# Side-chain swaps in a minibinder against DNA topoisomerase 3

The starting design was an 89-residue minibinder that laid its fourth helix and a short strand against DNA topoisomerase 3 from Bacteroidota. No binder here was made or tested; structures and outcomes alike were computed.

Target sequence, possibly a single domain: MKTVIIAEKPSVAREIASVVGATNKEDGFLHGNNYMVTWALGHLIQLAMPEEYGFAGFIRENLPIIPEVFKLIPRQVRDGKEYKPDGGALRQLKIIKHVFDSCDRIIVATDAGREGELIFRYIYP

Starting binder: GIERSIERVLRRLDDGSVPIAFAADPEDRRRVRRQRRRFERDLARARGADHPSPAARDRELQRLLQDFLEPVIIILAPALGLKVKIIDQ

Co-folded model of the target and the binder:
Amino acid sequence: MKTVIIAEKPSVAREIASVVGATNKEDGFLHGNNYMVTWALGHLIQLAMPEEYGFAGFIRENLPIIPEVFKLIPRQVRDGKEYKPDGGALRQLKIIKHVFDSCDRIIVATDAGREGELIFRYIYP
Amino acid sequence: GIERSIERVLRRLDDGSVPIAFAADPEDRRRVRRQRRRFERDLARARGADHPSPAARDRELQRLLQDFLEPVIIILAPALGLKVKIIDQ
């Protein structure tokens, strides 16, 4: 059985990896003993901005915004007048999807489970 | 192989190279020792049993190691301030 453990940050991931003997380092995860241990880097996932629902920003005319389904998107960063996905977040999310797709079991080990659950739902809507 | 992996895991839990295992409160440490005793009994049984092949034996030992480590992670998670959720795929 291949098991992935996702932790809230690299330091927690290293502690968990030490317990399970996942001592082999790779880009964005640790592995060993049929474990893969990966991590978030702060918040990798956020809610979609109003433009994703067809509203022009957060202007008075568009409030309140009540979308039929909330969309999850990678963390955004400002690039001039626009927003674009954070390159580091995108890279780590691709690694997380890769290890999730390769496993039989996922253990979410984050404080309150919030970030890990958002990542899981983003990868498997 | 799997035998070296088991030896390394057990040695690390004993020798202080896993700080979280030593930071856990006494009740949690006792629960880990109980899981370890169960694991050691299951290992002895599997090592003495007949297996269809060497690969089948190694798969059984790997399964026993994972059955030991999952409860250990759950027991120790509170010392890291974590909640654990398990999702089968």

On binder helix 4, Leu69 and Ile73 rested against target Val20, while Glu70 formed a salt bridge with target Arg105. On the binder strand, Lys85 and Ile87 paired backbones with target Val108 and Ile106. Each new design was made from, and compared with, the best so far, called the template.

## p.Pro19Leu

The p.Pro19Leu design was predicted to bind less strongly and was dropped. In binder helix 2, proline had grazed target Glu15, whereas leucine found no lasting partner. Binder Leu80 also lost its packing against that glutamate. Proline's rigid ring may have helped position this region.

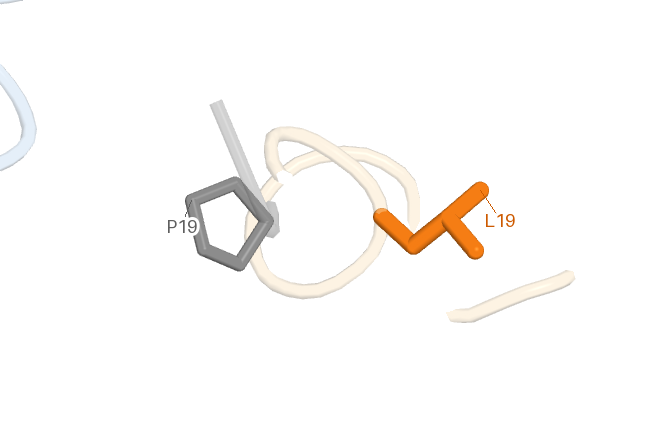
The p.Pro19Leu site, old binder overlaid on the new pose, with the old side chain gray, the new orange, and no target residue (otherwise blue) near enough to draw. Throughout, dashed lines are the polar contacts of just the one model drawn; a bond that most other predictions lack is treated as absent in the text.

## p.Phe22Arg

When modelled, p.Phe22Arg appeared to leave binding about unchanged, and the template stayed. Neither side chain at this helix 2 position held on to the target, which probably explains why a charge could replace an aromatic ring.

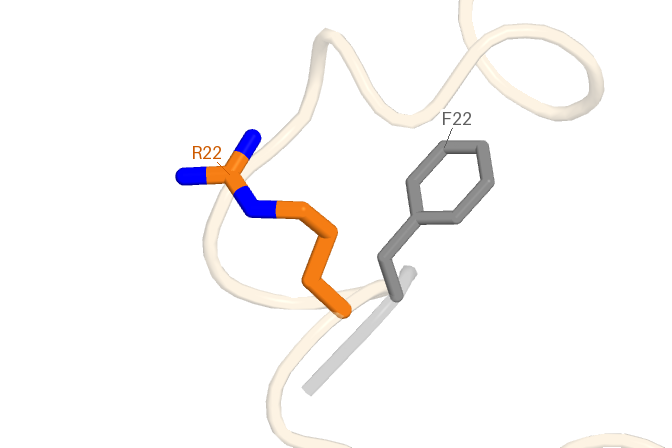
The p.Phe22Arg site, with no target residue near enough to draw.

## p.Leu80Lys/p.Ile86Val/p.Ile87Phe

Binding was computed for p.Leu80Lys/p.Ile86Val/p.Ile87Phe, and the combination hurt it. Binder Lys80, on helix 4, replaced packing against target Glu15 with a salt bridge. On the strand, Val86 still touched target Arg105, and Phe87 kept isoleucine's contacts while reaching target Val108. These apparent gains did not explain the decline, and the swaps were discarded.

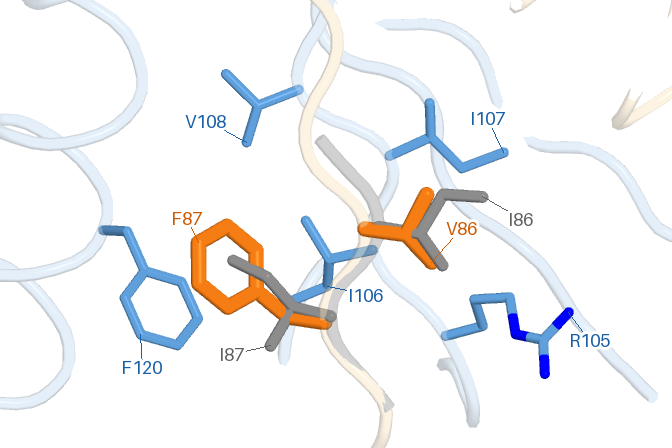
The p.Ile86Val/p.Ile87Phe swaps beside target Arg105, Ile106, Val108 and Phe120.

## p.Leu82Tyr

Between the template and p.Leu82Tyr, the better predicted binder was the template, by far. Leucine, in the loop before the binder strand, had nestled against target Val12, Ala109 and Thr110. With tyrosine, the binder could not be placed reliably, suggesting that this site suited a smaller, nonpolar side chain.

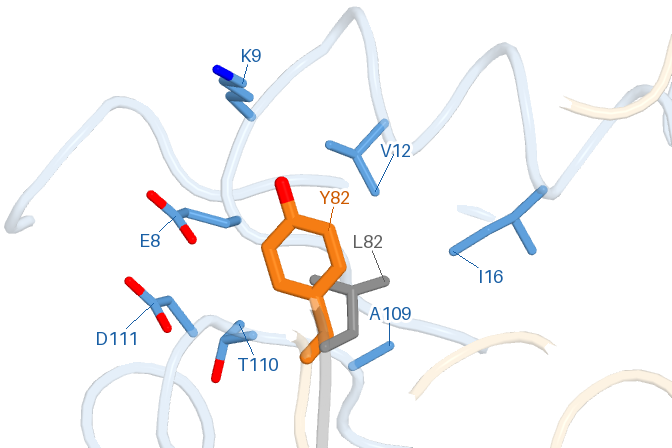
The p.Leu82Tyr swap among target residues including Val12, Ala109 and Thr110.

## p.Ile20Met/p.Phe22Arg/p.Gln66His

The p.Ile20Met/p.Phe22Arg/p.Gln66His swaps seemed to enhance predicted affinity, and this design became the template. In helix 2, isoleucine had only brushed target Glu15 and Val19; the longer, flexible methionine leaned on Val19 and hydrogen-bonded to Glu15 through its own backbone. Binder Arg22 made no stable contact.

On helix 4, His66 kept glutamine's contact with target Tyr35 but exchanged target Met1 for Asn34 and the backbone of Asn33. Since arginine alone had been neutral, the other swaps were likelier contributors, though neither was isolated.

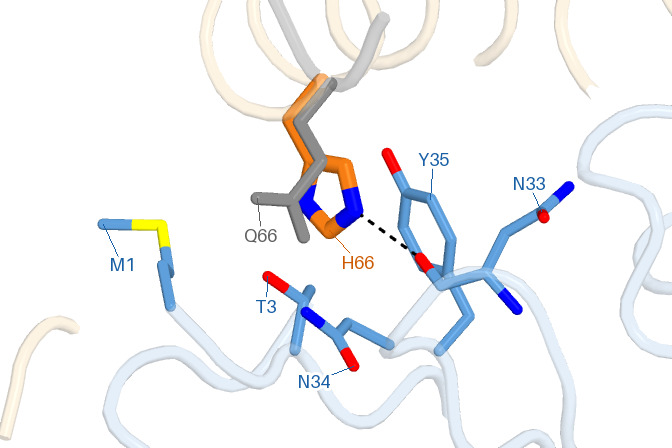
The p.Gln66His swap beside target Met1, Thr3, Asn33, Asn34 and Tyr35.

## p.Leu69Phe/p.Glu70Tyr/p.Lys83Leu

The p.Leu69Phe/p.Glu70Tyr/p.Lys83Leu design was predicted to bind far less strongly and was rejected. In the template, Leu69 had lain against target Val20 and Tyr35, Glu70 had paired with target Arg105, and loop residue Lys83 had shared a backbone hydrogen bond with target Thr110. No trustworthy arrangement emerged afterward. Crowding by the new rings and removal of the salt bridge were both plausible causes.

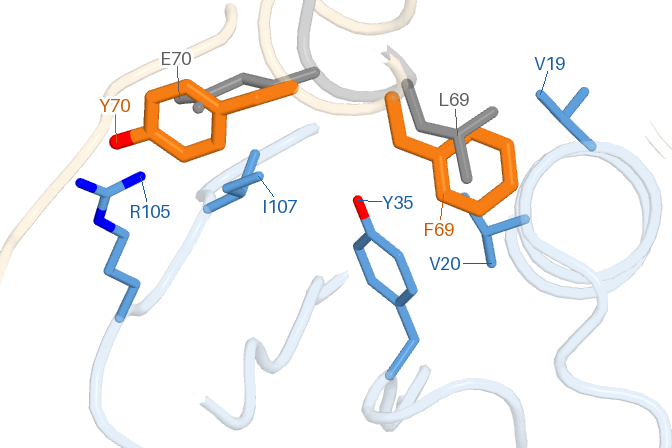
The p.Leu69Phe/p.Glu70Tyr swaps near target Val19, Val20, Tyr35, Arg105 and Ile107.

## p.Val18Pro

In the model, p.Val18Pro appeared to leave binding largely unaffected, so it was not kept. Valine in this binder loop had skimmed target Ser18 and Val19. Proline settled more firmly against Val19, without evident benefit.

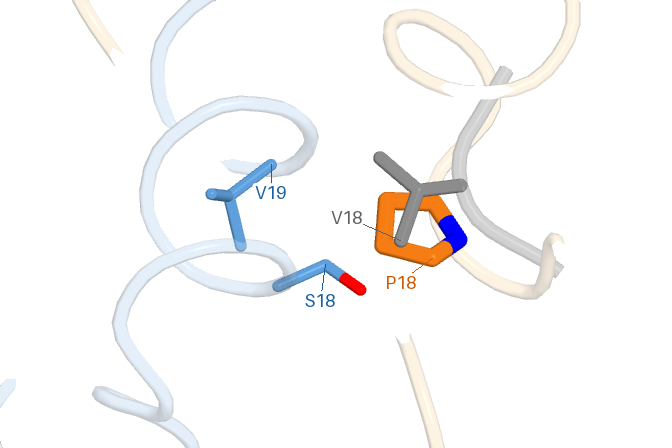
The p.Val18Pro swap beside target Ser18 and Val19.

## p.Pro78Arg

Binding was computed for p.Pro78Arg, which helped it and entered the template. Neither residue steadily touched the target. Elsewhere, binder Met20 gained target Ile16 and binder His66 gained target Met1, although binder Leu82 lost target Val12. Proline lacks the backbone amide hydrogen that helices use for bonding, so replacing it may have let helix 4 settle more favorably.

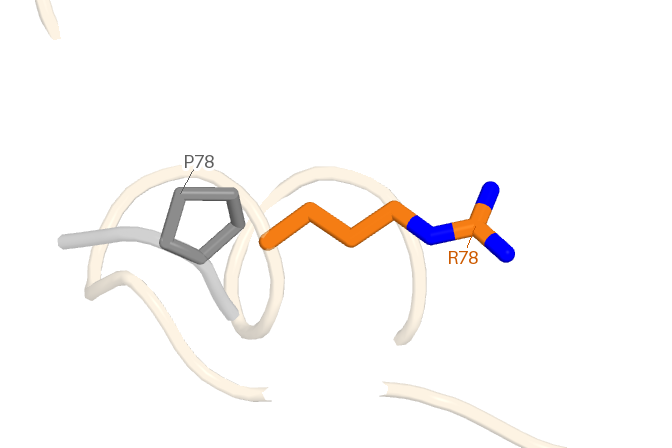
The p.Pro78Arg site, with no target residue within drawing range.

## p.Arg12Tyr/p.Lys85Phe/p.Gln89Glu

Of the template and p.Arg12Tyr/p.Lys85Phe/p.Gln89Glu, the template was predicted to bind far better. Tyr12, on binder helix 1, gained packing against target Ser18 and Val19. Phe85 preserved strand pairing and added packing, but could not replace lysine's salt bridge to target Glu117. At the binder's tip, Glu89 lost hydrogen bonds to the backbone of target Phe100 and Cys103, consistent with losing glutamine's amide donor. Either polar loss might have mattered.

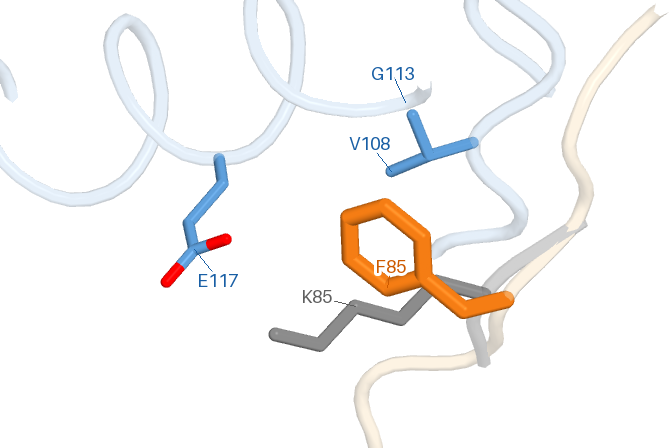
The p.Lys85Phe swap beside target Val108, Gly113 and Glu117.

## p.Ala77Leu

The p.Ala77Leu swap seemed to raise modelled affinity and was carried forward. Alanine on helix 4 had made no lasting contact, whereas leucine reached target Ile16 and Ala109. Binder Ile74 also gained target Ile107, while binder Leu82 shifted from target Ala109 to Asp111. Leucine probably filled hydrophobic space that alanine's methyl group had left open.

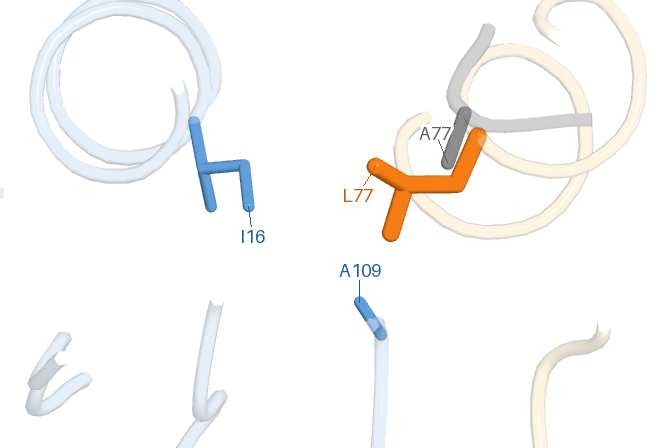
The p.Ala77Leu swap beside target Ile16 and Ala109.

## p.Leu65Phe/p.Glu70Gln/p.Val72Ala

The p.Leu65Phe/p.Glu70Gln/p.Val72Ala design was predicted to bind much more weakly and was set aside. Along helix 4, Phe65 gained packing against target Asn33, while Ala72 gave up valine's faint contact with target Val19. Binder Gln70 hydrogen-bonded to target Arg105 but lacked the charge for a salt bridge. Binder Ile73 and Leu76 also lost target Ile5 and Val19, respectively, so both charge and packing may have contributed.

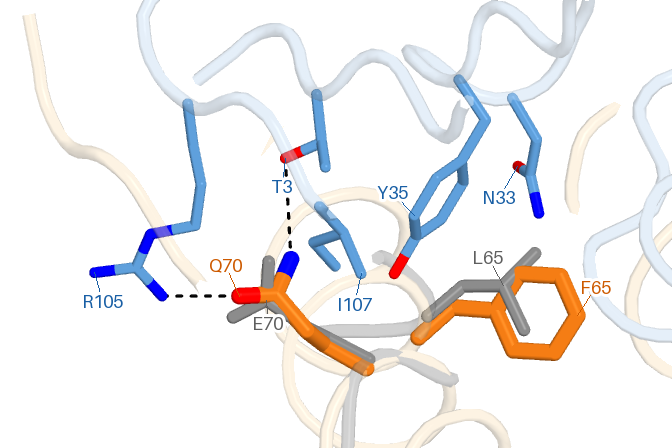
The p.Leu65Phe/p.Glu70Gln swaps near target Thr3, Asn33, Tyr35, Arg105 and Ile107.

## p.Val9Tyr/p.Val84Met/p.Lys85Glu

Modelled together, p.Val9Tyr/p.Val84Met/p.Lys85Glu appeared to impair binding severely, and the template stood. Val9 on helix 1 had lightly touched target Val19 and Asn33, as loop residue Val84 had target Ile107 and Val108. The new binder's placement was uncertain. Reversing the charge at binder position 85 could have repelled target Glu117, but the bulkier replacements for valine were also suspects.

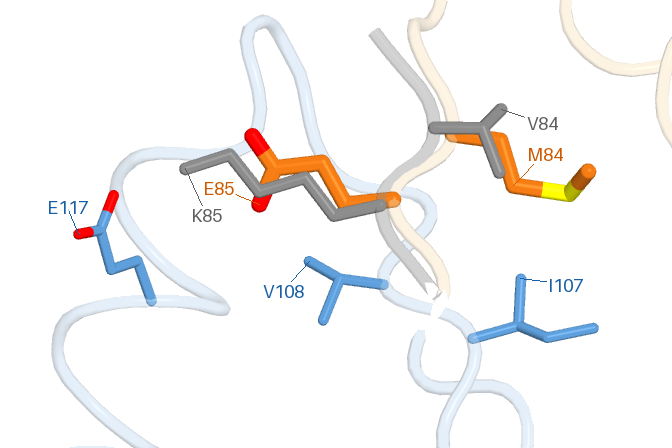
The p.Val84Met/p.Lys85Glu swaps near target Ile107, Val108 and Glu117.

## p.Val18Asp

Evaluated alone, p.Val18Asp neither helped nor hurt predicted binding appreciably, and was not adopted. Aspartate only grazed target Val19. Binder Pro19 lost its packing and Met20 its hydrogen bond with target Glu15, suggesting that these particular contacts were dispensable.

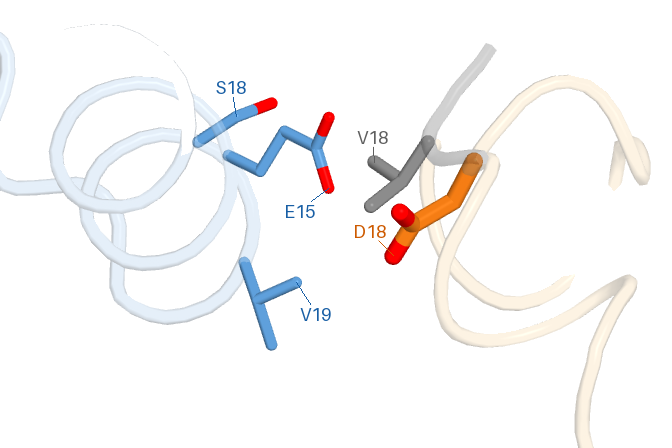
The p.Val18Asp swap near target Glu15, Ser18 and Val19.

## p.Val84Phe

Between the template and p.Val84Phe, predicted binding greatly favored the template. Like valine, phenylalanine merely brushed target Ile107 and Val108, now also skimming Ala109. Elsewhere, binder Met20 lost its hold on target Glu15 and Val19, while helix 1 gained hydrogen bonds. The ring may have shifted the binder; its own contacts did not explain the loss.

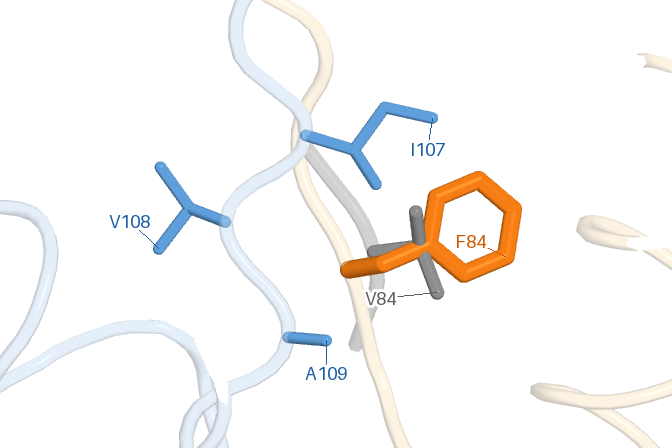
The p.Val84Phe swap beside target Ile107, Val108 and Ala109.

## p.Val18Lys

The p.Val18Lys swap seemed to leave predicted affinity intact, and the template was retained. Lysine made only glancing contact with target Ser18. With proline and aspartate also tolerated, this loop position probably lay at the interface's rim.

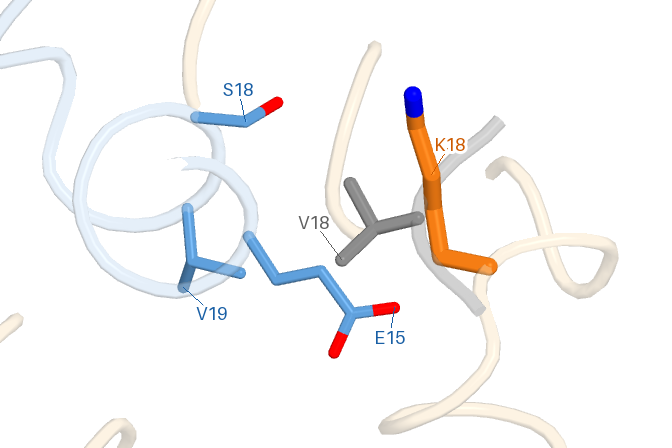
The p.Val18Lys swap near target Glu15, Ser18 and Val19.

## p.Arg12Tyr/p.Pro19Asp/p.Met20His

The p.Arg12Tyr/p.Pro19Asp/p.Met20His design was predicted to bind less strongly and was not kept. Binder Tyr12 again lay against target Ser18 and Val19, but Asp19 and His20 held none of their predecessors' contacts with target Glu15, Ile16 and Val19. Aspartate may have repelled the glutamate, and polar histidine may have suited the hydrophobic patch poorly.

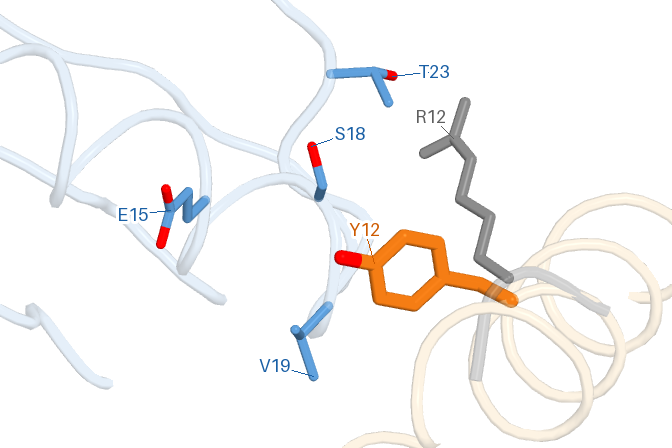
The p.Arg12Tyr swap near target Glu15, Ser18, Val19 and Thr23.

## The resulting design

The best design carried p.Ile20Met/p.Phe22Arg/p.Gln66His/p.Ala77Leu/p.Pro78Arg. It was predicted to bind far better than the start, with a confidently modelled interface.

Final binder: GIERSIERVLRRLDDGSVPMARAADPEDRRRVRRQRRRFERDLARARGADHPSPAARDRELQRLLHDFLEPVIIILLRALGLKVKIIDQ

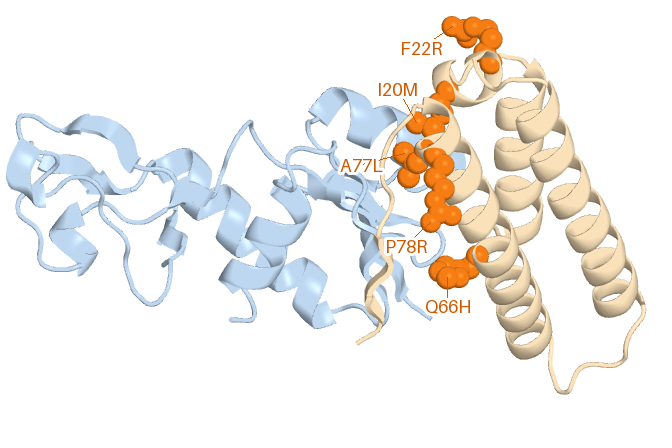
The final complex, with the target pale blue, the binder pale orange and side chains changed from the start as orange spheres.

## What this target wanted

The predictions favored aliphatic side chains at binder positions 69, 73 and 77, covering target Ile16, Val19, Val20 and Ala109, and arginine over proline at binder position 78. Binder Met20 and His66 extended this surface, although their benefit was seen only in combination.

The favored designs also kept backbone pairing through binder positions 85 and 87, an amide at 89, an acid at 70 facing target Arg105, and a base at 85 facing target Glu117. These side-chain preferences remained inferences from combined swaps.

Binder positions 18 and 22 tolerated the changes tried. The predictions argued against replacing binder Pro19 and, most clearly, against aromatic bulk at binder positions 82 and 84.